Target, a peroxiredoxin family protein from the Terrabacteria group: MQDRLAIVCSKGTLDMAYPPFVLATAAAAMDMECMLFFTFWGLDIINRHKIDSLEISIASNPGMPALAKVAGVVPGGTHMVSTMMKSQFAKSNVMSIREFVGTAKEMGVHMVACQMSMDVMGVKREDLIPEVEDVVGAATFLDFAREAKISLFV

Starting binder, a 67-residue minibinder: GLSPAEREAIHRLLVALFDAGIEVMARNGINIRLDGNDTVDLTGVPPRQQRKVLRFAELALRARRAQ

A model of the two together, with the target as the first chain:
Amino acid sequence: MQDRLAIVCSKGTLDMAYPPFVLATAAAAMDMECMLFFTFWGLDIINRHKIDSLEISIASNPGMPALAKVAGVVPGGTHMVSTMMKSQFAKSNVMSIREFVGTAKEMGVHMVACQMSMDVMGVKREDLIPEVEDVVGAATFLDFAREAKISLFV
Amino acid sequence: GLSPAEREAIHRLLVALFDAGIEVMARNGINIRLDGNDTVDLTGVPPRQQRKVLRFAELALRARRAQ
């Protein structure tokens, strides 16, 4: 009987996009069935127009509050900081989010989008990356999650 | 931008998450060593799971090399 990992992904910042994929790929390697359910701002992770340009959260680094606040209010400021972070990841050979999504799919991780969140946020199915296998409601996710050994909200 | 300390903290987080996965796998009989000899013990692991274990090990190694 295959154990399950269920994760709700509600945050679309670059820094918060990584943990669900590391956890899901580790679980998949241990032969767990994994489902990632993308809600609200988490939809940015699986949006074909945004996946390559996710920005860091201003609140994700308490060690640079003043500079991060200025970058956040200047047009393009958060994008510029996120671009520098992506450049550093490329230099250090860290896997991009787009590459990580592809690997998770290859490893059998189920990625589904929340229908209600898409309606509220104005996201259409055509905006989603092809690795997303379905658009489902909360009931579908909860049916999976109620049988999960591990259920997390990120 | 990001300070060198901030970039290092994010990198350490990724490595720590992969190391935690490796530790849990070891408790379940799947041993991955990324200590320079980089080995994976697949004894007793079903073939479909073996491919997933190797893929995860590749991800973990990439994270470590980014140090």
């Amino acid at each position: 009987m295959q154990d399950r990992l269920a994760i709700v992904c509600s945050k679309g910042t670059l820094d918060m996009a990584y943990p669900p994929f590391v956890l899901a790929t580790a679980a998949a390697a241990m032969d767990m069935e994994c489902m990632l359910f993308f809600t609200f701002w988490g939809l940015d992770i699986i949006n074909r127009h945004k996946i390559d340009s996710l920005e860091i959260s201003i609140a994700s680094n308490p060690g640079m509050p003043a500079l991060a606040k200025v970058a956040g209010v200047v047009p393009g400021g958060t994008h510029m900081v996120s671009t520098m972070m992506k450049s550093q990841f490329a230099k250090s050979n860290v896997m991009s989010i787009r590459e990580f999504v592809g690997t998770a799919k290859e490893m059998g991780v189920h990625m589904v989008a929340c229908q209600m969140s898409m309606d509220v946020m104005g996201v259409k199915r055509e905006d989603l990356i092809p690795e997303v296998e379905d658009v489902v409601g909360a009931a579908t996710f909860l049916d999976f999650a109620r049988e999960a050994k591990i259920s997390l909200f990120v | 931008g990001l300070s060198p300390a901030e970039r290092e903290a994010i990198h350490r987080l990724l490595v720590a998450l992969f190391d935690a996965g490796i530790e849990v796998m070891a408790r379940n009989g799947i041993n991955i060593r990324l200590d320079g000899n980089d080995t994976v013990d697949l004894t007793g692991v079903p073939p479909r799971q073996q491919r997933k274990v190797l893929r995860f090990a590749e991800l973990a190694l990439r994270a470590r090399r980014a140090q």

The site centers on the target's helical stretch from Tyr18 to Met30 and a neighboring helix carrying Phe100, Thr103 and Met107. It is largely nonpolar, with acidic Asp31, Glu99 and Glu106 around it, and the binder covers it with two helices. All structures and binding effects here come from prediction, not laboratory measurement.

Each variant is compared with the parent sequence, the best design so far. Mutations are always in the binder.

## Variant 1: Leu2Ser, Glu6Lys, Arg55Ser

Leu2 touches target Met85, and Glu6 touches target Asn61 and Met64. Arg55, in helix 2, meets target Met107, hydrogen-bonds to Thr103 and pairs with Glu106. The predicted outcome is a complex about as stable as before, so the parent stays. In a shifted pose, Ser2 has no steady partner, Lys6 grazes target Ile58, and Ser55 keeps only target Met107. The arginine's polar contacts look dispensable.

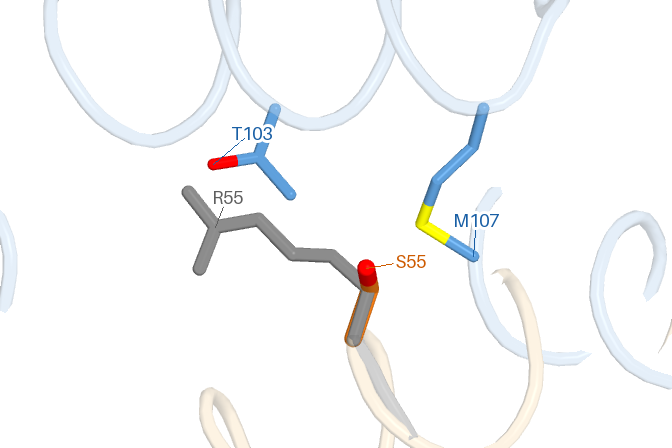
Arg55Ser beside target Thr103 and Met107, with the old side chain gray, the new one orange and target residues blue. Dashes in these pictures mark polar contacts in a single prediction; the discussion ignores those that don't recur across predictions.

## Variant 2: Arg62Val

Arg62, late in helix 2, rests against target Met95 and forms a salt bridge with Glu99. My guess from the prediction is that valine leaves binding essentially unchanged, and it is not kept. The pose shifts, Val62 still meets target Met95, and binder Leu2 picks up target Ile56. The lost bridge may be worth little because water competes for such charges.

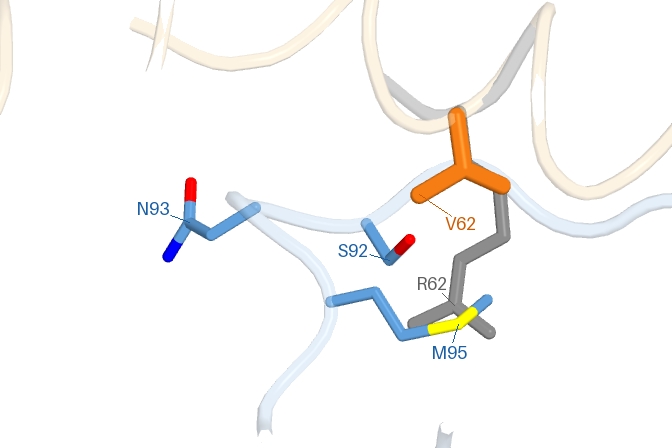
Arg62Val near target Ser92, Asn93 and Met95.

## Variant 3: Asn28Ile, Lys52Trp, Phe56Glu

Asn28 brushes target Met30. Lys52 lies against target Ala28 and Met107, hydrogen-bonding to the latter's backbone, while Phe56 covers target Thr25, Ala26 and Ala29. Here's the deal: this variant is predicted to bind far worse, with no reliable pose. I suspect the glutamate, since burying a charge against alanines is costly, but the three mutations can't be separated.

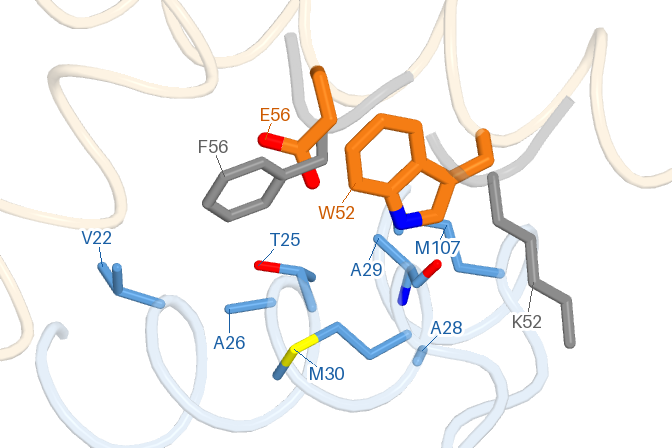
Lys52Trp and Phe56Glu overlaid on the parent pose, near target Thr25, Ala26, Ala28, Ala29 and Met107.

## Variant 4: Phe18Lys

Phe18, in helix 1, sits against target Val22 and Phe100. Lysine is predicted to destabilize the complex severely, and no convincing placement emerges. Those two nonpolar partners suit an aromatic ring and offer nothing to compensate a charge, which probably explains the loss.

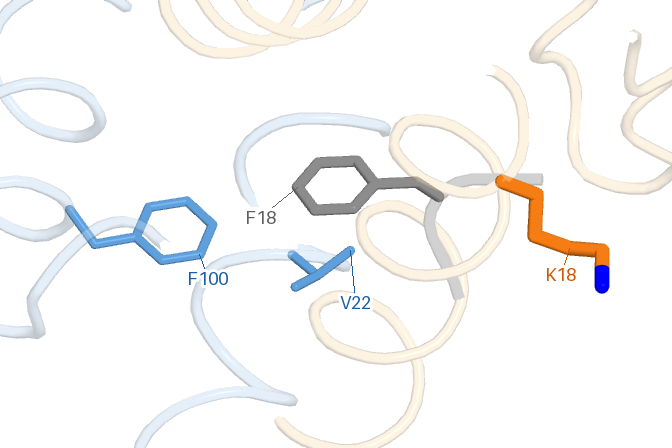
Phe18Lys overlaid on the parent pose, beside target Val22 and Phe100.

## Variant 5: Phe56Met

This time the ring over target Thr25, Ala26 and Ala29 is replaced alone. I expect methionine to weaken binding, going by the model, which finds no dependable pose. Being hydrophobic is apparently not enough: a broad, rigid ring may cover these small residues better than a flexible chain can.

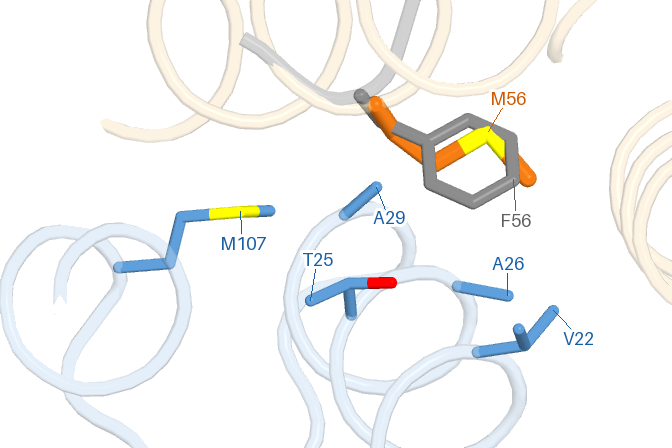
Phe56Met near target Val22, Thr25, Ala26 and Ala29.

## Variant 6: Leu59Glu

Leu59, in helix 2, nestles among target Thr25, Met95, Phe100 and Thr103. The deal with glutamate is that predicted binding gets worse. Glu59 retains only target Met95 and the pose shifts, with binder Lys52 leaving target Ala28 and binder Arg62 gaining a hydrogen bond to target Asn93. This mostly nonpolar pocket likely disfavors a carboxylate.

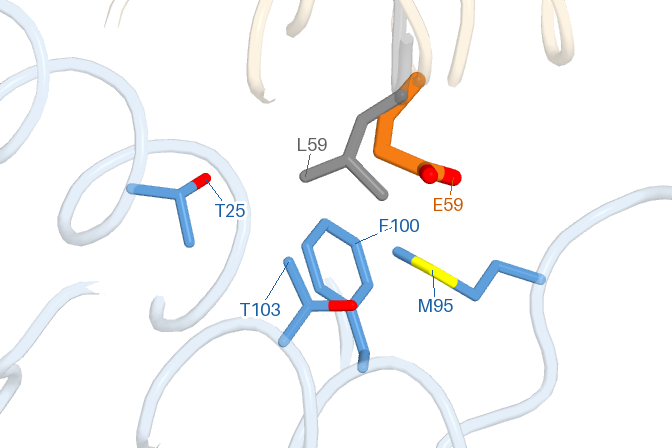
Leu59Glu among target Thr25, Met95, Phe100 and Thr103.

## Variant 7: Gly1Gln, Met25Leu, Arg55Leu

Gly1 skims target Met64, Met25 contacts target Ala29 and Met30, and Arg55 engages target Thr103, Glu106 and Met107. The computed outcome is a more stable complex, and this becomes the parent sequence.

Gln1 only grazes target Asp52, Leu25 keeps the methionine's partners, and Leu55 lies against target Glu106 and Met107. As the pose shifts, binder Arg51 takes over the salt bridge to target Glu106 and binder Ile10 reaches target Val94, though binder Lys52 loses its backbone hydrogen bond. Nonpolar contact at 55 with the charge pairing next door is a plausible benefit, but no mutation can be credited individually.

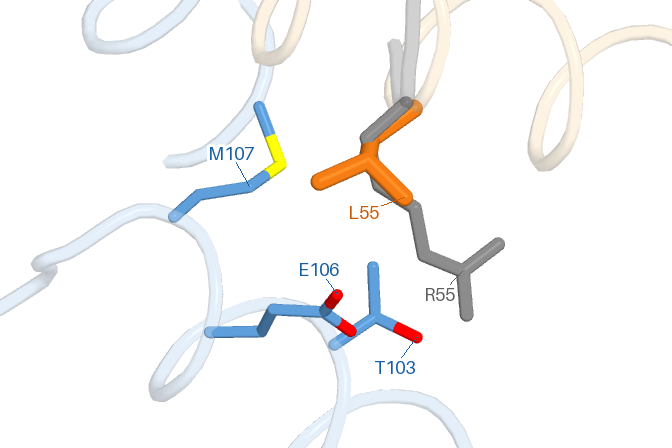
Arg55Leu beside target Thr103, Glu106 and Met107.

## Variant 8: Val24Trp

Val24, in helix 1, touches only target Met30. My reading of the prediction is that tryptophan strengthens binding, so it is carried forward into the parent. Trp24 spans target Ala26, Ala27, Met30 and Met32, while the pose adjusts and binder Leu25 leaves target Ala29. The large indole probably covers nonpolar surface that valine cannot reach, with the small alanines leaving it room.

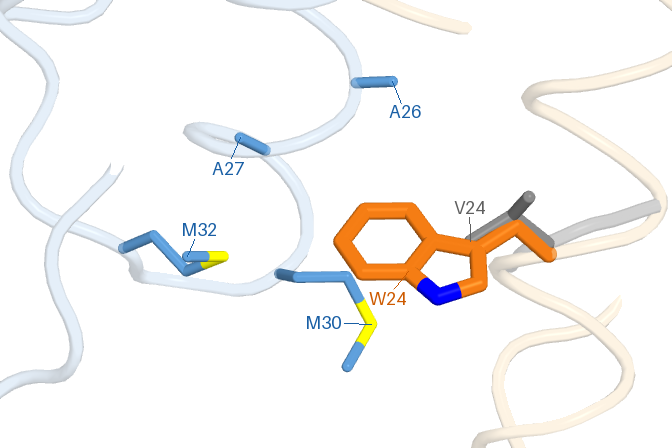
Val24Trp against target Ala26, Ala27, Met30 and Met32.

## Variant 9: Leu14Asn, Trp24Val, Ala26Gly

All three sit in helix 1: Leu14 contacts target Tyr18, Trp24 covers the patch around target Met30, and the binder's Ala26 has no steady partner. So here's the deal: modelled binding is much worse, and the binder finds no settled position. Two hydrophobic contacts are likely diminished at once, and glycine may loosen the helix too.

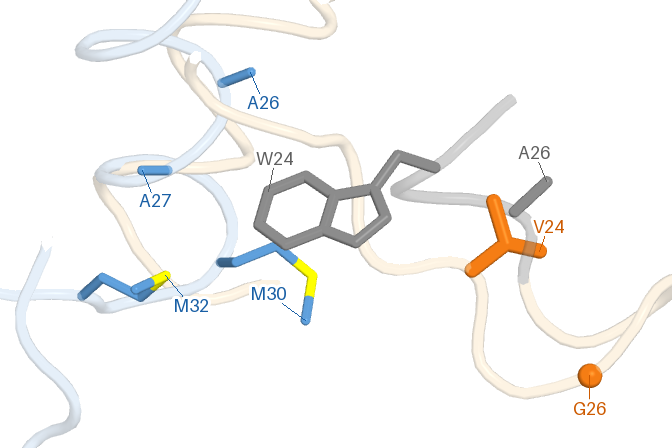
Trp24Val and Ala26Gly overlaid on the parent pose, near target Ala26, Ala27, Met30 and Met32.

## Variant 10: Arg12Tyr, Phe56Leu, Leu59Gln

Arg12 makes no regular target contact, Phe56 covers target Thr25, Ala26 and Ala29, and Leu59 fills the pocket by target Phe100. Together the mutations are predicted to destabilize the complex greatly. Tyr12 stays unengaged, Leu56 loses target Thr25, and Gln59 loses target Thr25 and Phe100 while hydrogen-bonding to Thr103. That bond and a few new contacts elsewhere apparently cannot repay the thinner central packing.

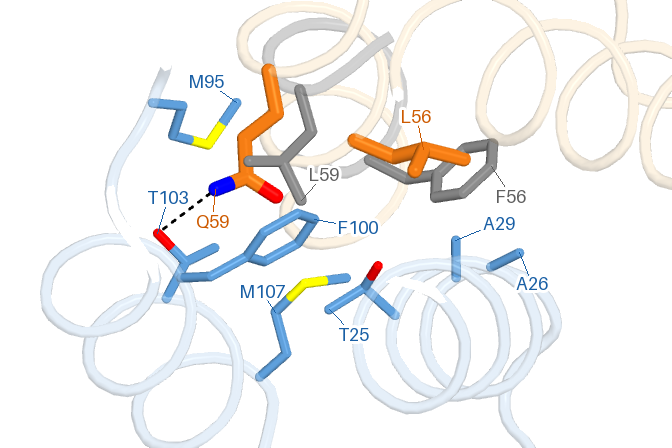
Phe56Leu and Leu59Gln near target Thr25, Ala26, Ala29, Met95, Phe100 and Thr103.

## Variant 11: Lys52Arg, Val53Ala, Gln67His

Lys52 meets target Ala28 and Met107 and now pairs with Asp31. Val53 touches target Ala29, and terminal Gln67 brushes target Phe89, Ser92 and Asn93. My guess, following the model, is weaker binding. Arg52 keeps those partners and adds backbone hydrogen bonds to target Ala28 and Met107, but Ala53 hardly reaches target Ala29 and His67 has no steady contact. Lost packing at 53 may outweigh the added bonds, though it is never tested alone.

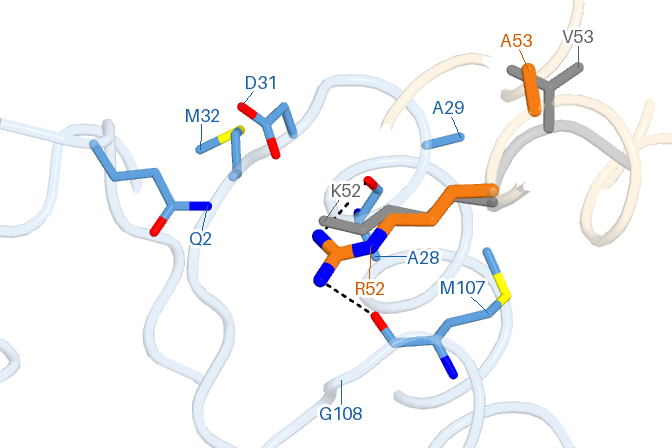
Lys52Arg and Val53Ala near target Ala28, Ala29, Asp31 and Met107.

## Variant 12: Ile30Gln

Ile30, in the loop after helix 1, only skims target Ala29 and Met30. The deal here is much worse predicted binding. Gln30 does contact target Met30, while binder Lys52 loses its bridge to target Asp31. These changes hardly explain so large a drop; perhaps isoleucine supports the binder's own fold.

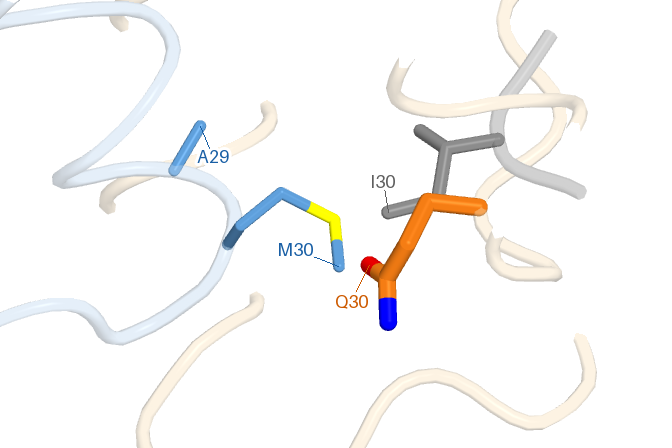
Ile30Gln beside target Ala29 and Met30.

## Variant 13: Arg62Gln

In this parent, Arg62's one contact is its salt bridge to target Glu99. The modelled outcome of glutamine is a complex of about equal stability, so the parent stands. Gln62 touches target Met95 instead. As with valine, the charge seems optional here.

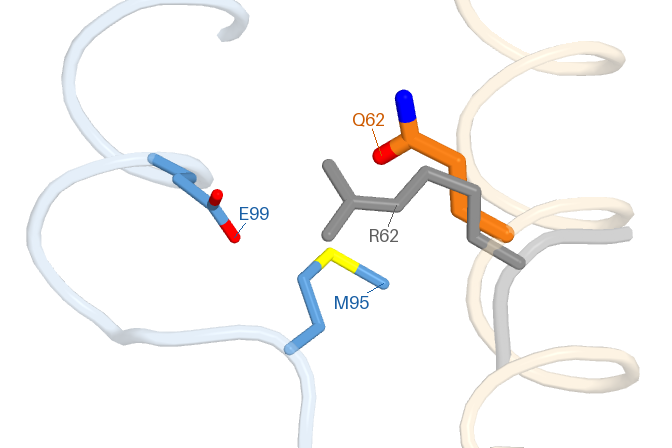
Arg62Gln near target Met95 and Glu99.

## Variant 14: Gly21Asp, Leu25Ala, Ile30Glu

Gly21 sits just within reach of target Ala26, Leu25 contacts target Ala26 and Met30, and Ile30 skims target Ala29 and Met30. I take from the prediction that binding weakens sharply, with no trustworthy pose. Two acids arrive beside a nonpolar surface while a leucine is trimmed away, and any of these could contribute.

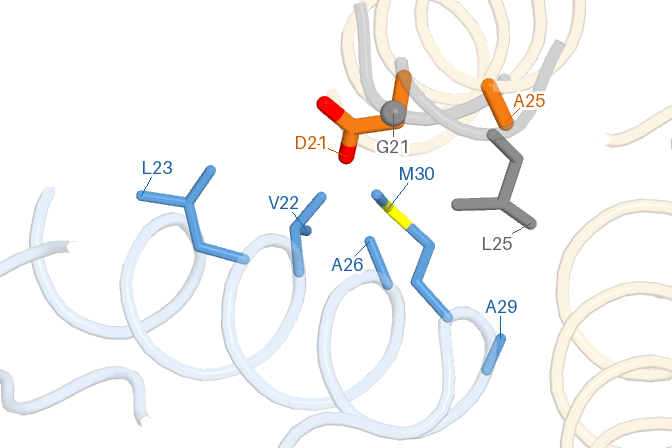
Gly21Asp and Leu25Ala near target Val22, Leu23, Ala26, Ala29 and Met30.

## Variant 15: Leu14Asn, Trp24Val, Leu25Phe

Leu14 leans on target Tyr18, while Trp24 and Leu25 share target Ala26 and Met30. Here's how it goes: predicted binding is far worse, and no clear binding mode remains. Variant 9 shares the first two mutations and the result, so that pair may suffice, and we learn little about Phe25.

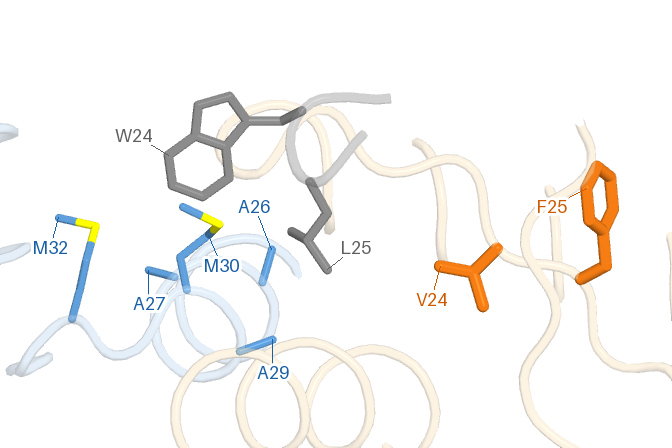
Trp24Val and Leu25Phe overlaid on the parent pose, near target Ala26, Ala27, Ala29, Met30 and Met32.

## Variant 16: Ile10Tyr

Ile10, early in helix 1, now contacts target Asp15, Tyr18 and Ile56. Tyrosine is predicted to destabilize the complex. Tyr10 manages only a glancing contact with target Asp15, suggesting that the ring doesn't fit where the compact, branched isoleucine does.

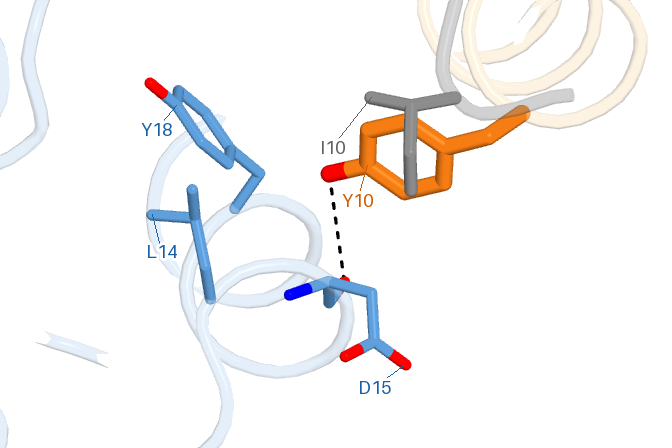
Ile10Tyr near target Leu14, Asp15 and Tyr18.

## Variant 17: Asn28Tyr

Asn28, toward the end of helix 1, rests against target Met30. My guess from the model is that tyrosine leaves binding about the same, and it is not adopted. Tyr28 touches the same methionine, and binder Leu25 regains target Ala29. The ring finds no additional partner, which may be why its bulk buys nothing.

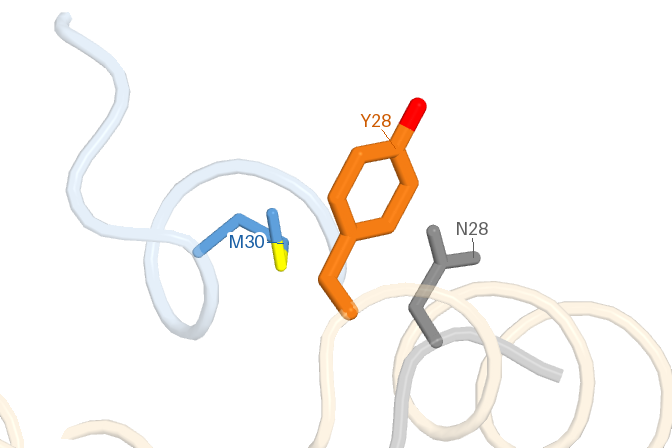
Asn28Tyr beside target Met30.

## Variant 18: Glu8Met, Leu17Glu, Leu25Met

Glu8 has no steady partner, Leu17 contacts target Pro19 and Val22, and Leu25 contacts target Ala26 and Met30. The deal with this variant is worse computed binding. Met8 grazes target Phe89, Glu17 keeps the leucine's partners, and Met25 swaps target Ala26 for Ala29. Binder Ile30 settles against target Met30, and binder Lys52 loses target Asp31. A charge against proline and valine is my main suspect, though it isn't isolated.

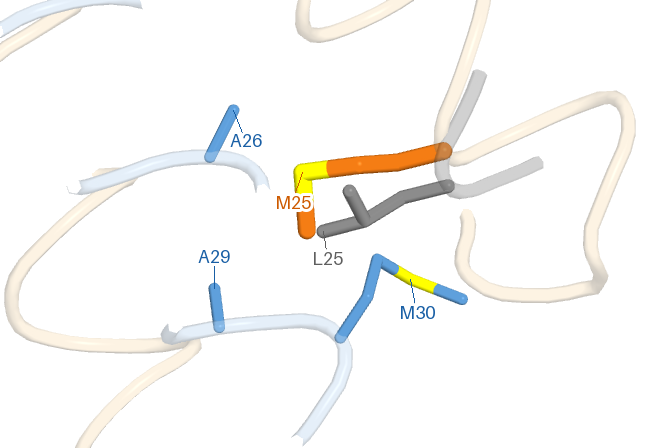
Leu25Met near target Ala26, Ala29 and Met30.

## Variant 19: Leu14Glu

Here the binder's Leu14, which lies against target Tyr18, changes alone. The predicted outcome of glutamate is a less stable complex. Glu14 still touches that tyrosine, and binder Leu17 now does too. The contact survives, so the likely cost is putting a charge in largely hydrophobic surroundings.

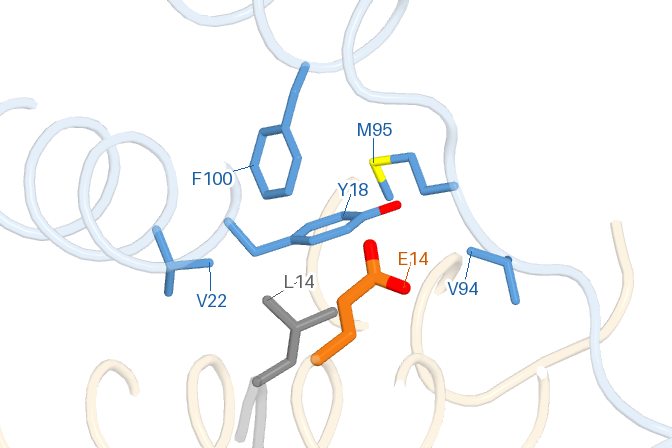
Leu14Glu near target Tyr18, Val22, Val94, Met95 and Phe100.

## The overall best and what the target wants

The best design is variant 8, which carries Gly1Gln, Val24Trp, Met25Leu and Arg55Leu. It is predicted to bind far better than the start, with a confidently modelled interface.

Final sequence: QLSPAEREAIHRLLVALFDAGIEWLARNGINIRLDGNDTVDLTGVPPRQQRKVLLFAELALRARRAQ

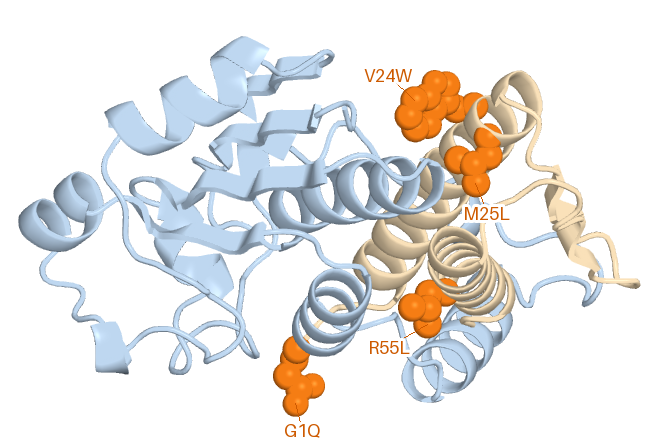
The final complex, with the target pale blue, the binder pale orange and side chains that differ from the start as orange spheres.

The predictions favor a broad hydrophobic face. They want binder aromatics in three places: Phe18 against target Val22 and Phe100, Trp24 across target Ala26, Ala27, Met30 and Met32, and Phe56 over target Thr25, Ala26 and Ala29. They favor aliphatic residues at binder positions 10 and 14 by target Tyr18, at 59 in the pocket by target Phe100, and at 30 in the loop. Binder Leu17, Leu25, Val53 and Leu55 fit this pattern, though they are only ever changed alongside other positions.

Charges appear best placed at the rim, where binder Arg48 and Lys52 pair with target Asp31, and binder Arg51 with target Glu106. Binder positions 28 and 62 tolerate some change without predicted gain. The predictions argue against charged or polar residues on the hydrophobic face, a tyrosine at 10, and giving up the rings at 18, 24 or 56, even when the variant offers new hydrogen bonds.